# Substitutions in a minibinder against a PIN domain protein

The target was a PIN domain-containing protein from the Terrabacteria group, possibly one domain of a longer chain. The site comprised a helical face and a neighbouring strand with its flanking loops, and the binder was a 72-residue helical miniprotein.

Target sequence: MVDTNVIISAILNEGSLPDMVLNEVCENHELILCDYIISESYDVAKKRFPMKVQVLDKLFAKLSFELVPASRQGEIQMGDIKDQPILNAAIEYNIDVFVTGDKHFLELDIEAPQICTPSEYMNLFIRKEPSPCFP

Starting binder: SLEAKIPLARVLANKAGQVPDPEGRRLKNQALSIIDLVESGQISAREFEDRLREILKAYPAFRVRYRAAANQ

Co-folded model of the target and the binder:
Amino acid sequence: MVDTNVIISAILNEGSLPDMVLNEVCENHELILCDYIISESYDVAKKRFPMKVQVLDKLFAKLSFELVPASRQGEIQMGDIKDQPILNAAIEYNIDVFVTGDKHFLELDIEAPQICTPSEYMNLFIRKEPSPCFP
Amino acid sequence: SLEAKIPLARVLANKAGQVPDPEGRRLKNQALSIIDLVESGQISAREFEDRLREILKAYPAFRVRYRAAANQ
């Protein structure tokens, strides 16, 4: 699963690290997106990059992913209410890896999903020798 | 927001319609129908969101059954 910022960055900057992450997940893994991530992507695009909304439409039409509903119920509490439905969906649908730069997710002390940045994801899955995370 | 939920419903319709199965077509048509109804003012934003949520709940169960059948 990838967060909204990964999707927005991919449509803004073709060939960027977020775009590469998105393509790698689709080619080598099962991409799962919850409805909340999709709707938030459109909210951000319409507010900040309205000319890119059609690019976002084309992206979701072409992208191979499973769509799941976000859940308001969950055992693990987050500080940000907007992120809670995303975390609940990731746990409910057994997401292995969640790619985000959001520190509300990165600060979670959980084993599943594995929460990593776009850079960490590329090091783990693109390079044969994973780079260690900084201490 | 309703402005983000309409595109979400279009994404759902497109995903459901990509599956060559009558249930996929049914879910697609349901999603497109509620878009038409809310844009024409025939249902409220709240009813649109409620109906969209029900379609979204049905979609994963359909995908599980379809994937199982495809693996036969």
């Amino acid at each position: 699963m990838v967060d909204t910022n990964v999707i927005i960055s991919a449509i803004l900057n073709e060939g960027s690290l977020p775009d590469m992450v998105l393509n790698e997940v689709c080619e080598n893994h099962e991409l799962i997106l919850c409805d909340y991530i999709i709707s938030e992507s459109y909210d951000v695009a319409k507010k900040r990059f309205p000319m890119k909304v059609q690019v976002l439409d084309k992206l979701f039409a072409k992208l191979s992913f499973e769509l799941v509903p976000a859940s308001r119920q969950g055992e693990i509490q987050m500080g940000d209410i907007k992120d809670q439905p995303i975390l609940n969906a990731a746990i409910e649908y057994n997401i292995d890896v969640f790619v985000t730069g959001d520190k509300h997710f990165l600060e979670l002390d959980i084993e599943a999903p594995q929460i990593c940045t776009p850079s960490e994801y590329m090091n783990l899955f693109i390079r044969k020798e994973p780079s260690p995370c900084f201490p | 927001s309703l402005e983000a939920k309409i595109p979400l419903a279009r994404v759902l319709a497109n995903k459901a319609g990509q599956v060559p199965d009558p249930e996929g077509r049914r879910l697609k048509n349901q999603a497109l129908s509620i878009i038409d109804l809310v844009e024409s003012g025939q249902i409220s934003a709240r009813e649109f969101e409620d109906r969209l949520r029900e379609i979204l709940k049905a979609y994963p169960a359909f995908r599980v059954r379809y994937r199982a059948a495809a693996n036969q």

All structures here were computed, and every verdict rests on predicted interface scores rather than measured affinities.

## Trial 1

Ala4→Glu/Arg53→Gln was predicted to weaken binding relative to the starting design. Binder Ala4 had packed against target Ser39, while Arg53 sat near the like-charged target Arg72. The variant had no reliable pose. Glutamate may have been repelled by the target's nearby Glu40 and Asp43, though neither substitution was tested alone.

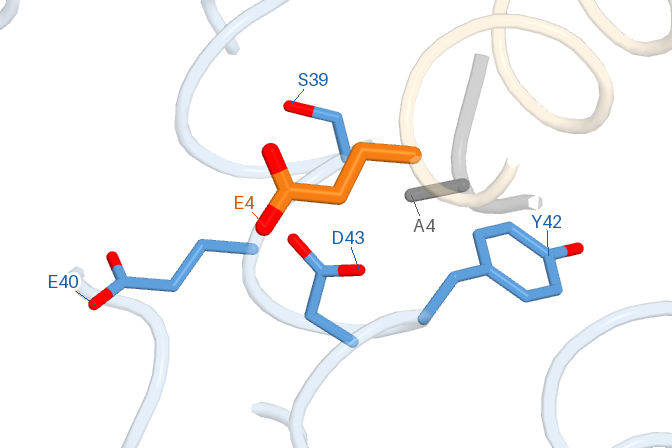
Ala4→Glu overlaid on the earlier pose near Ser39, Glu40 and Asp43, with the old side chain gray, the new one orange and target residues blue. Dashes in these pictures mark polar contacts in a single prediction; the description keeps to bonds found in a majority of the models.

## Trial 2

With Lys15→Thr, computed binding went down. The lysine, in the binder's first helix, had hydrogen-bonded to the backbone of target Phe60 and Leu63 and rested against Phe65. Threonine was probably too short to reach those groups, and the complex could not be modelled confidently.

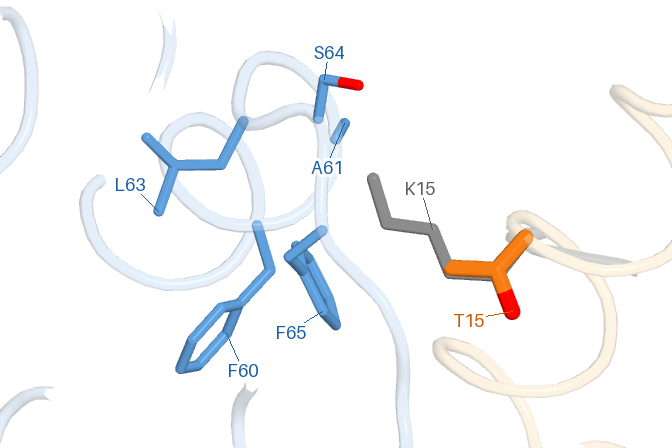
Lys15→Thr beside target Phe60, Leu63 and Phe65.

## Trial 3

Ser1→Asn/Val11→Ser/Leu12→Arg gave a far poorer predicted binder. Binder Ser1 had hydrogen-bonded to target Asp43, Val11 had touched Ile38 and Phe60, and Leu12 had touched Leu67. No dependable pose emerged, plausibly because two polar side chains now faced a hydrophobic patch.

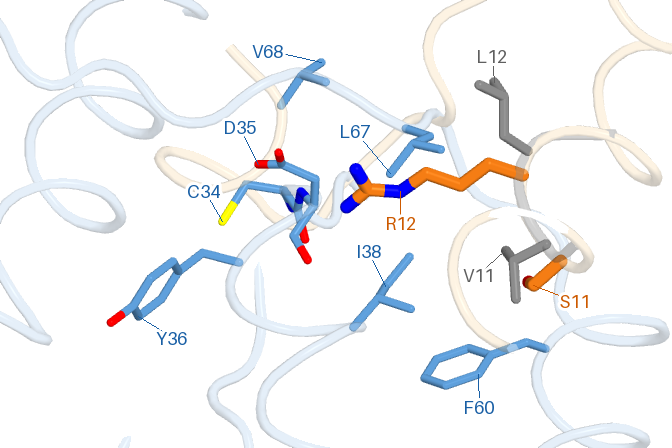
Val11→Ser/Leu12→Arg overlaid on the earlier pose near target Ile38, Phe60 and Leu67.

## Trial 4

Val11→Asn/Leu56→Arg was far inferior by the score. Binder Val11 had covered target Ile38 and Phe60, while Leu56, in the third helix, had lain against Asp35 and Leu67. The pose became uncertain. Burying polar groups at these positions was probably costly, although their separate effects were unknown.

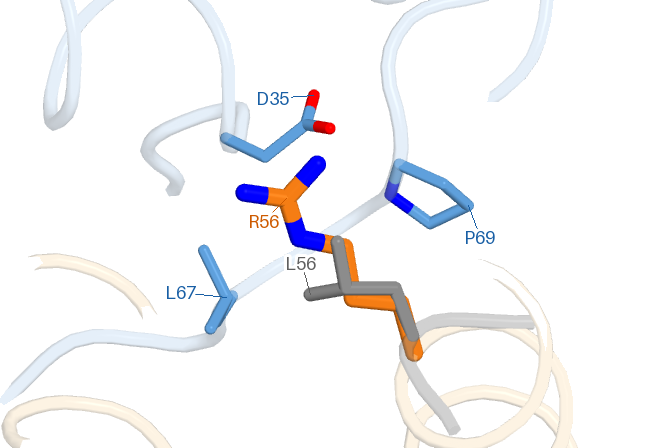
Leu56→Arg overlaid on the earlier pose near target Asp35, Leu67 and Pro69.

## Trial 5

Val11→Phe/Pro60→Phe lowered computed binding. Binder Phe11 kept target Phe60 and reached Phe65 and Leu67, but lost Ile38. The ring at binder position 60 added target Val68 and Tyr93 to the Pro69 contact. Meanwhile, binder Lys15 traded its bond to the Leu63 backbone for one to Phe65 and stopped packing there, suggesting that the extra bulk disturbed the fit.

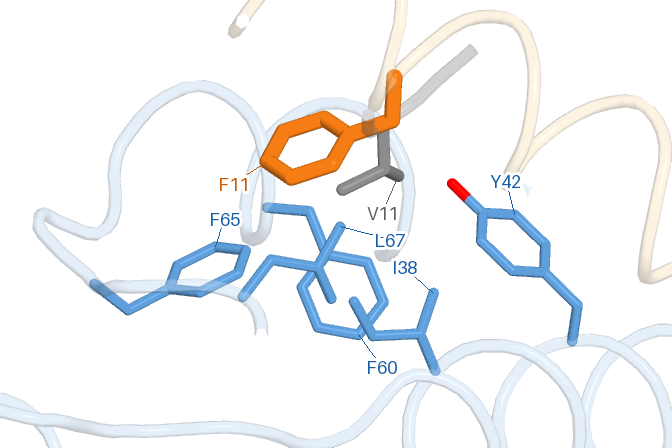
Val11→Phe among target Ile38, Phe60, Phe65 and Leu67.

## Trial 6

Glu3→Gln was predicted to weaken binding, and it left no trustworthy pose. Binder Glu3 had made a backbone hydrogen bond to target Lys46, which glutamine could also make in principle. The loss of a negative charge near that lysine was a likelier explanation.

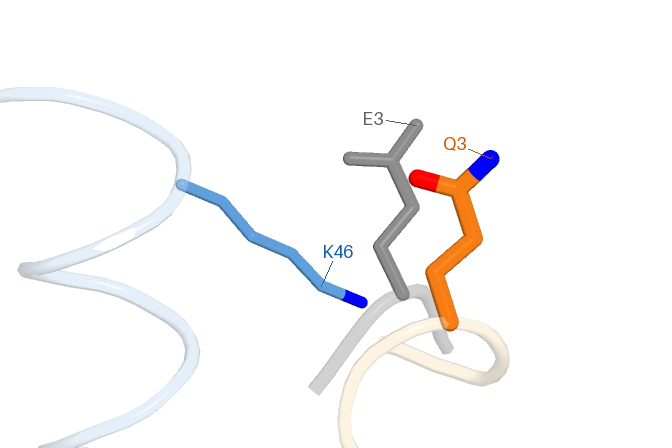
Glu3→Gln near target Lys46.

## Trial 7

Pro60→Ala made a better predicted binder and became the current lead. Alanine kept the contact with target Pro69, which binder Leu56 now also reached, while Val11 lost Ile38. Removing a proline may have let the third helix settle more comfortably against the target.

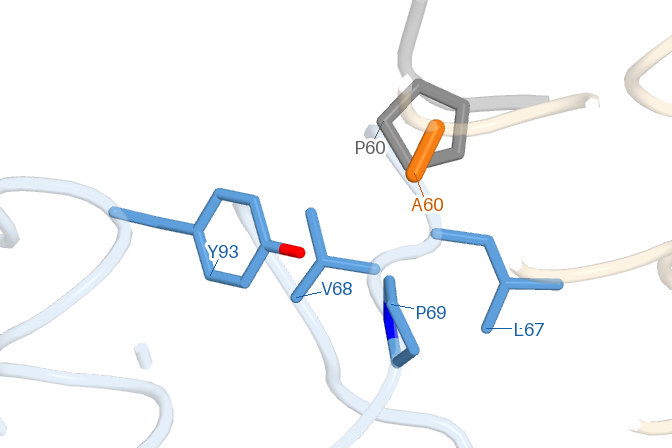
Pro60→Ala beside target Val68, Pro69 and Tyr93.

## Trial 8

Pro7→Lys/Leu56→Lys/Arg67→His was inferior to the current lead by the score. Binder Lys7 kept target Tyr42 and added a salt bridge to Asp57. Lys56 paired with Asp35 but gave up Leu67 and Pro69, and binder His67 exchanged the Glu30 salt bridge for a hydrogen bond to Glu66. The new charge pairs apparently did not compensate for the lost contacts.

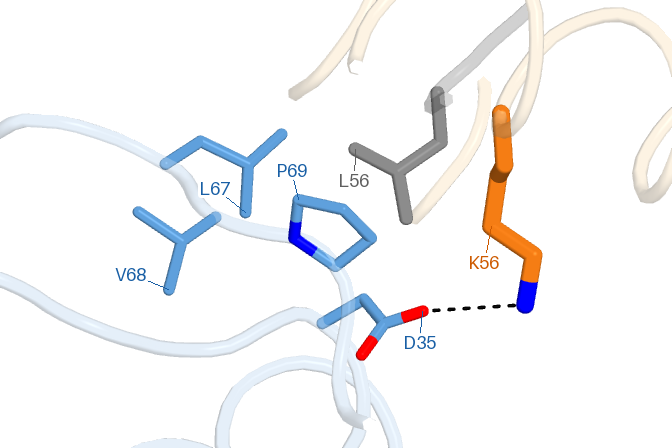
Leu56→Lys near target Asp35, Leu67 and Pro69.

## Trial 9

After Tyr59→Ile, computed binding went down. The tyrosine had only grazed target Glu66 and Leu67, and isoleucine made no lasting contact. Binder Ala60 also lost target Pro69, although Val11 regained Ile38. The ring may have helped position the third helix.

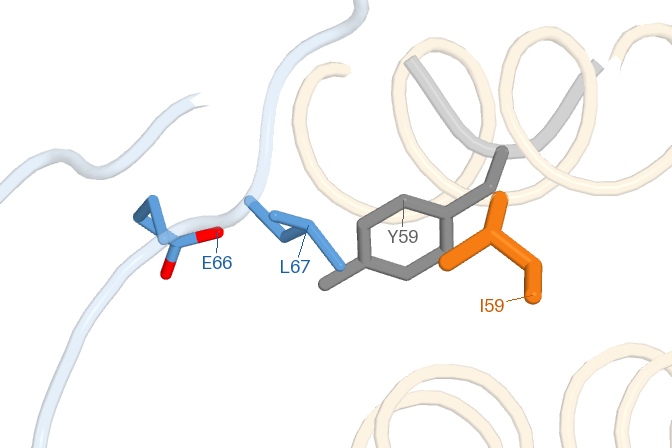
Tyr59→Ile near target Glu66 and Leu67.

## Trial 10

Ala4→Ser/Arg53→Tyr/Ala60→Arg was predicted to strengthen binding, and all three were carried forward. Binder Ser4 kept target Ser39 and added a hydrogen bond to Asp43. Tyr53 gave up the Asp35 salt bridge that arginine had made in the previous lead, but retained its bond to the Ala70 backbone and packed against Arg72. Arg60 touched Val68 as well as Pro69. Any of these could have contributed.

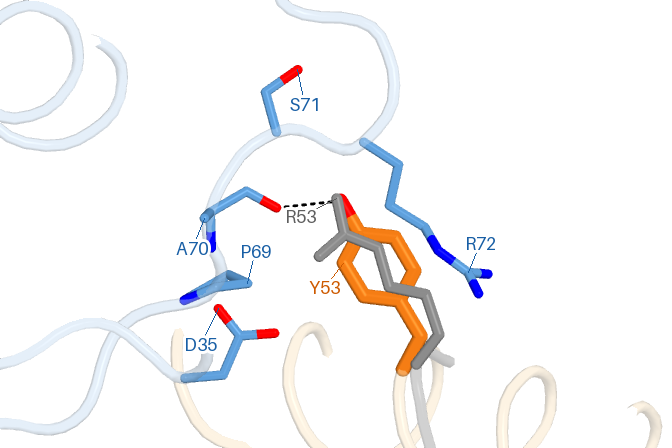
Arg53→Tyr near target Asp35, Ala70 and Arg72.

## Trial 11

Leu8→Met/Glu49→Phe/Tyr59→Phe produced a poorer predicted binder. Binder Met8 kept target Asp35 and Ile38, position 49 still had no stable contact, and Phe59 merely brushed Leu67. Binder Lys5 gained an Asp35 salt bridge, but Tyr53 lost its Ala70 bond and Leu56 lost Pro69. These shifts pointed to no single cause.

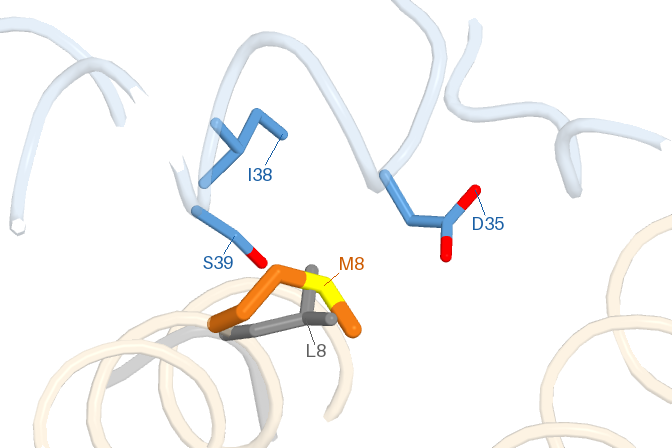
Leu8→Met beside target Asp35, Ile38 and Ser39.

## Trial 12

Leu56→Ile/Lys57→Leu/Arg60→Glu reduced computed binding. Binder Ile56 held target Asp35 and Pro69 but lost Leu67 and Val68. Position 57 stayed on Pro69, Glu60 traded Val68 for Tyr93, and Tyr53 lost its Ala70 bond. Poorer coverage of the target's strand was a plausible cause.

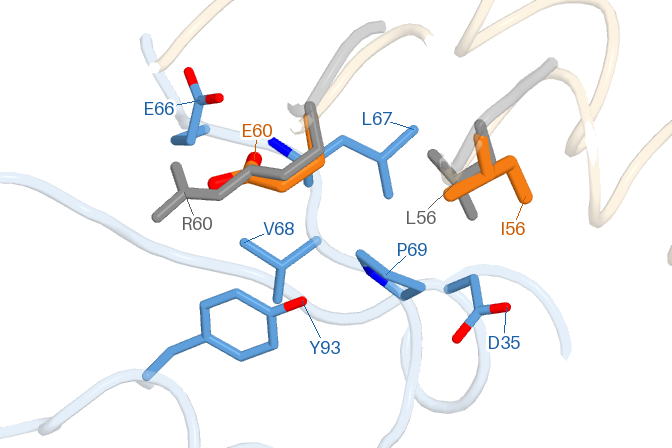
Leu56→Ile/Arg60→Glu near target Asp35, Leu67, Val68, Pro69 and Tyr93.

## Trial 13

Lys15→Phe was inferior by the score. The ring packed against target Phe65 and Leu67 but could not replace lysine's hydrogen bond to the Leu63 backbone. The salt bridge to target Glu66 also passed from binder Arg63 to Arg60. Together with the threonine result, this suggested that the position needed both reach and a hydrogen-bond donor.

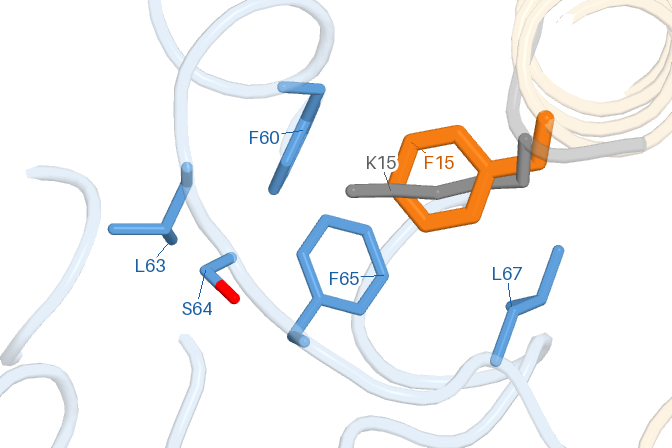
Lys15→Phe beside target Leu63, Phe65 and Leu67.

## Trial 14

Asn14→Gln left predicted binding about the same and was not kept. The longer side chain packed against target Ala61, which asparagine had only skimmed. Neither this nor new hydrogen bonds from binder Ser4 and Lys15 brought a clear benefit.

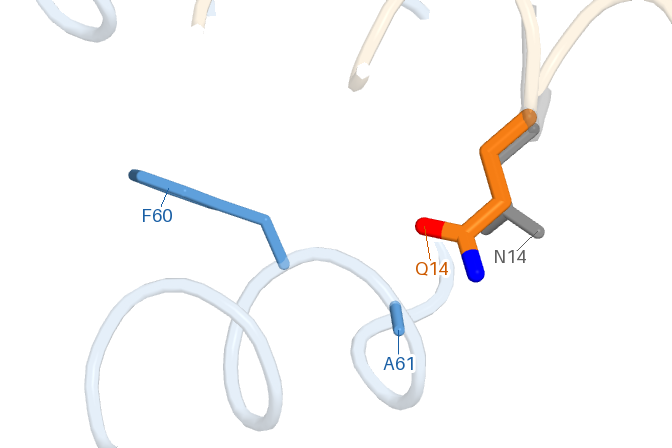
Asn14→Gln near target Phe60 and Ala61.

## Trial 15

With Leu12→Phe, computed binding was essentially unchanged, so the current lead stayed. Phenylalanine made only slight contact with target Leu67, where leucine had packed. Binder Ser4, Val11 and Lys15 gained contacts while Tyr53 lost its Ala70 bond, changes that may have cancelled out.

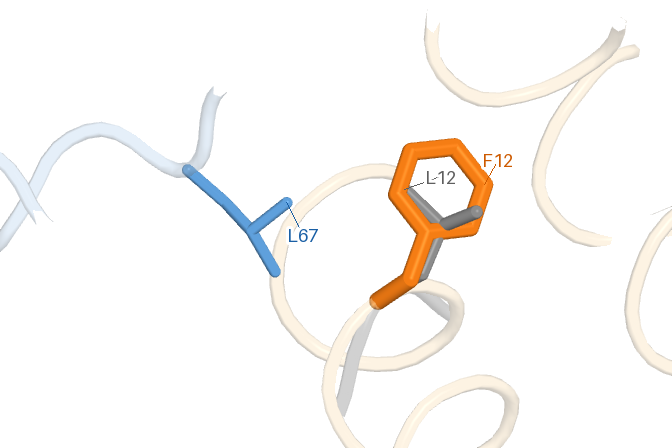
Leu12→Phe near target Leu67.

## Trial 16

Arg60→Met/Arg67→Lys was predicted to weaken binding. Binder Lys67 preserved the salt bridge to target Glu30, and Met60 kept Pro69 but traded Val68 for Tyr93. Binder Tyr53 lost its Ala70 bond. This echoed the Glu60 variant, though neither trial isolated position 60.

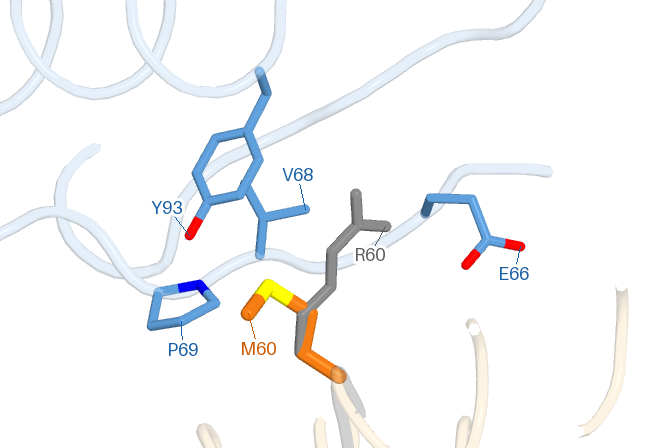
Arg60→Met beside target Val68, Pro69 and Tyr93.

## Trial 17

Leu8→Gln/Lys15→Tyr/Asp50→Thr sent computed binding sharply down, with no credible pose. Binder Leu8 had packed against target Asp35 and Ile38, Lys15 had engaged Leu63 and Phe65, and Asp50 had scarcely reached Arg72. Losing hydrophobic packing and the lysine's backbone bond together probably explained much of the drop.

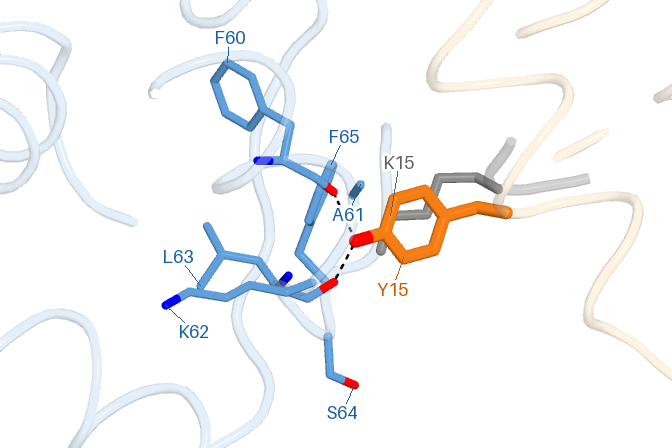
Lys15→Tyr near target Phe60, Leu63 and Phe65.

## Trial 18

Leu8→Ala/Arg63→Leu yielded a poorer predicted binder. Binder Ala8 kept target Ile38 but no longer reached Asp35. Leu63 lost the salt bridge to target Glu66, which binder Arg60 took over, and the Glu30 and Ala70 interactions also disappeared. Both reduced packing and lost charge pairing may have mattered.

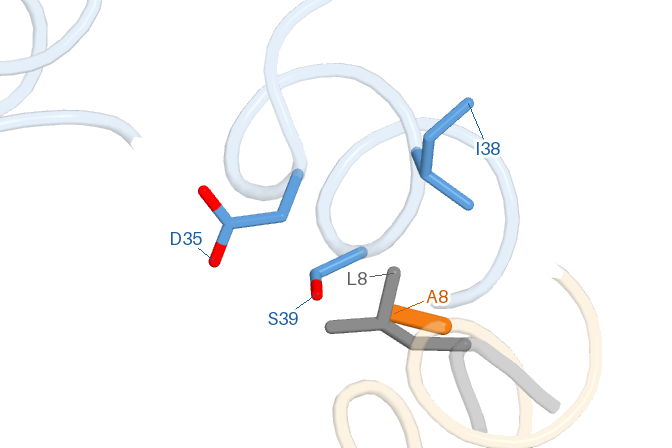
Leu8→Ala beside target Asp35, Ile38 and Ser39.

## Trial 19

Glu3→Asp/Glu49→Asp was superior by the score, and both were kept. Binder Asp3 retained the negative charge and the backbone hydrogen bond to target Lys46, while position 49 remained without a stable contact. The contacts did not explain the gain.

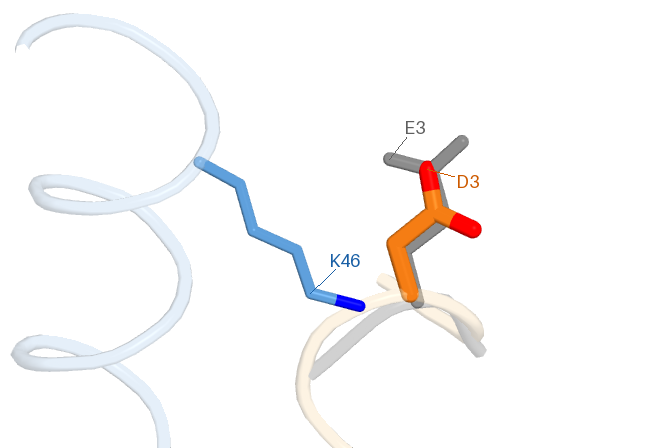
Glu3→Asp near target Lys46.

## The final design and the target's preferences

The best design came from trial 19 and was a far better predicted binder than the start, with a confidently modelled interface. Its net substitutions were Glu3→Asp/Ala4→Ser/Glu49→Asp/Arg53→Tyr/Pro60→Arg.

Final binder: SLDSKIPLARVLANKAGQVPDPEGRRLKNQALSIIDLVESGQISAREFDDRLYEILKAYRAFRVRYRAAANQ

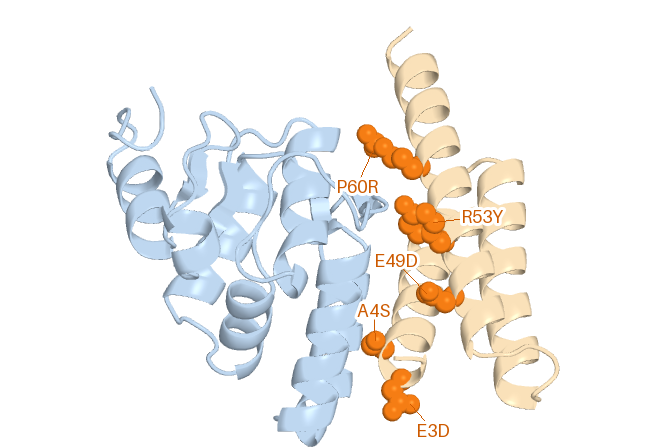
The final complex, with the target pale blue, the binder pale orange and side chains that differ from the start as orange spheres.

The predictions favored medium-sized hydrophobic side chains at binder Leu8, Val11 and Leu56, covering target Ile38, Phe60 and the Leu67 to Pro69 stretch. Position 12 tolerated leucine or phenylalanine. Single substitutions supported Lys15 for reaching the target backbone around Leu63, Tyr59 over isoleucine, and an acidic residue at position 3 near target Lys46.

Grouped substitutions gave less certain support for a small polar Ser4 beside target Asp43, for Tyr53 and Arg60 around target Pro69, and for binder Arg63 and Arg67 facing target Glu66 and Glu30. The predictions argued against proline at binder position 60 and against replacing Lys15 with a short or aromatic residue. Variants with polar or charged side chains at positions 8, 11 or 56 also fared poorly, even when new salt bridges formed.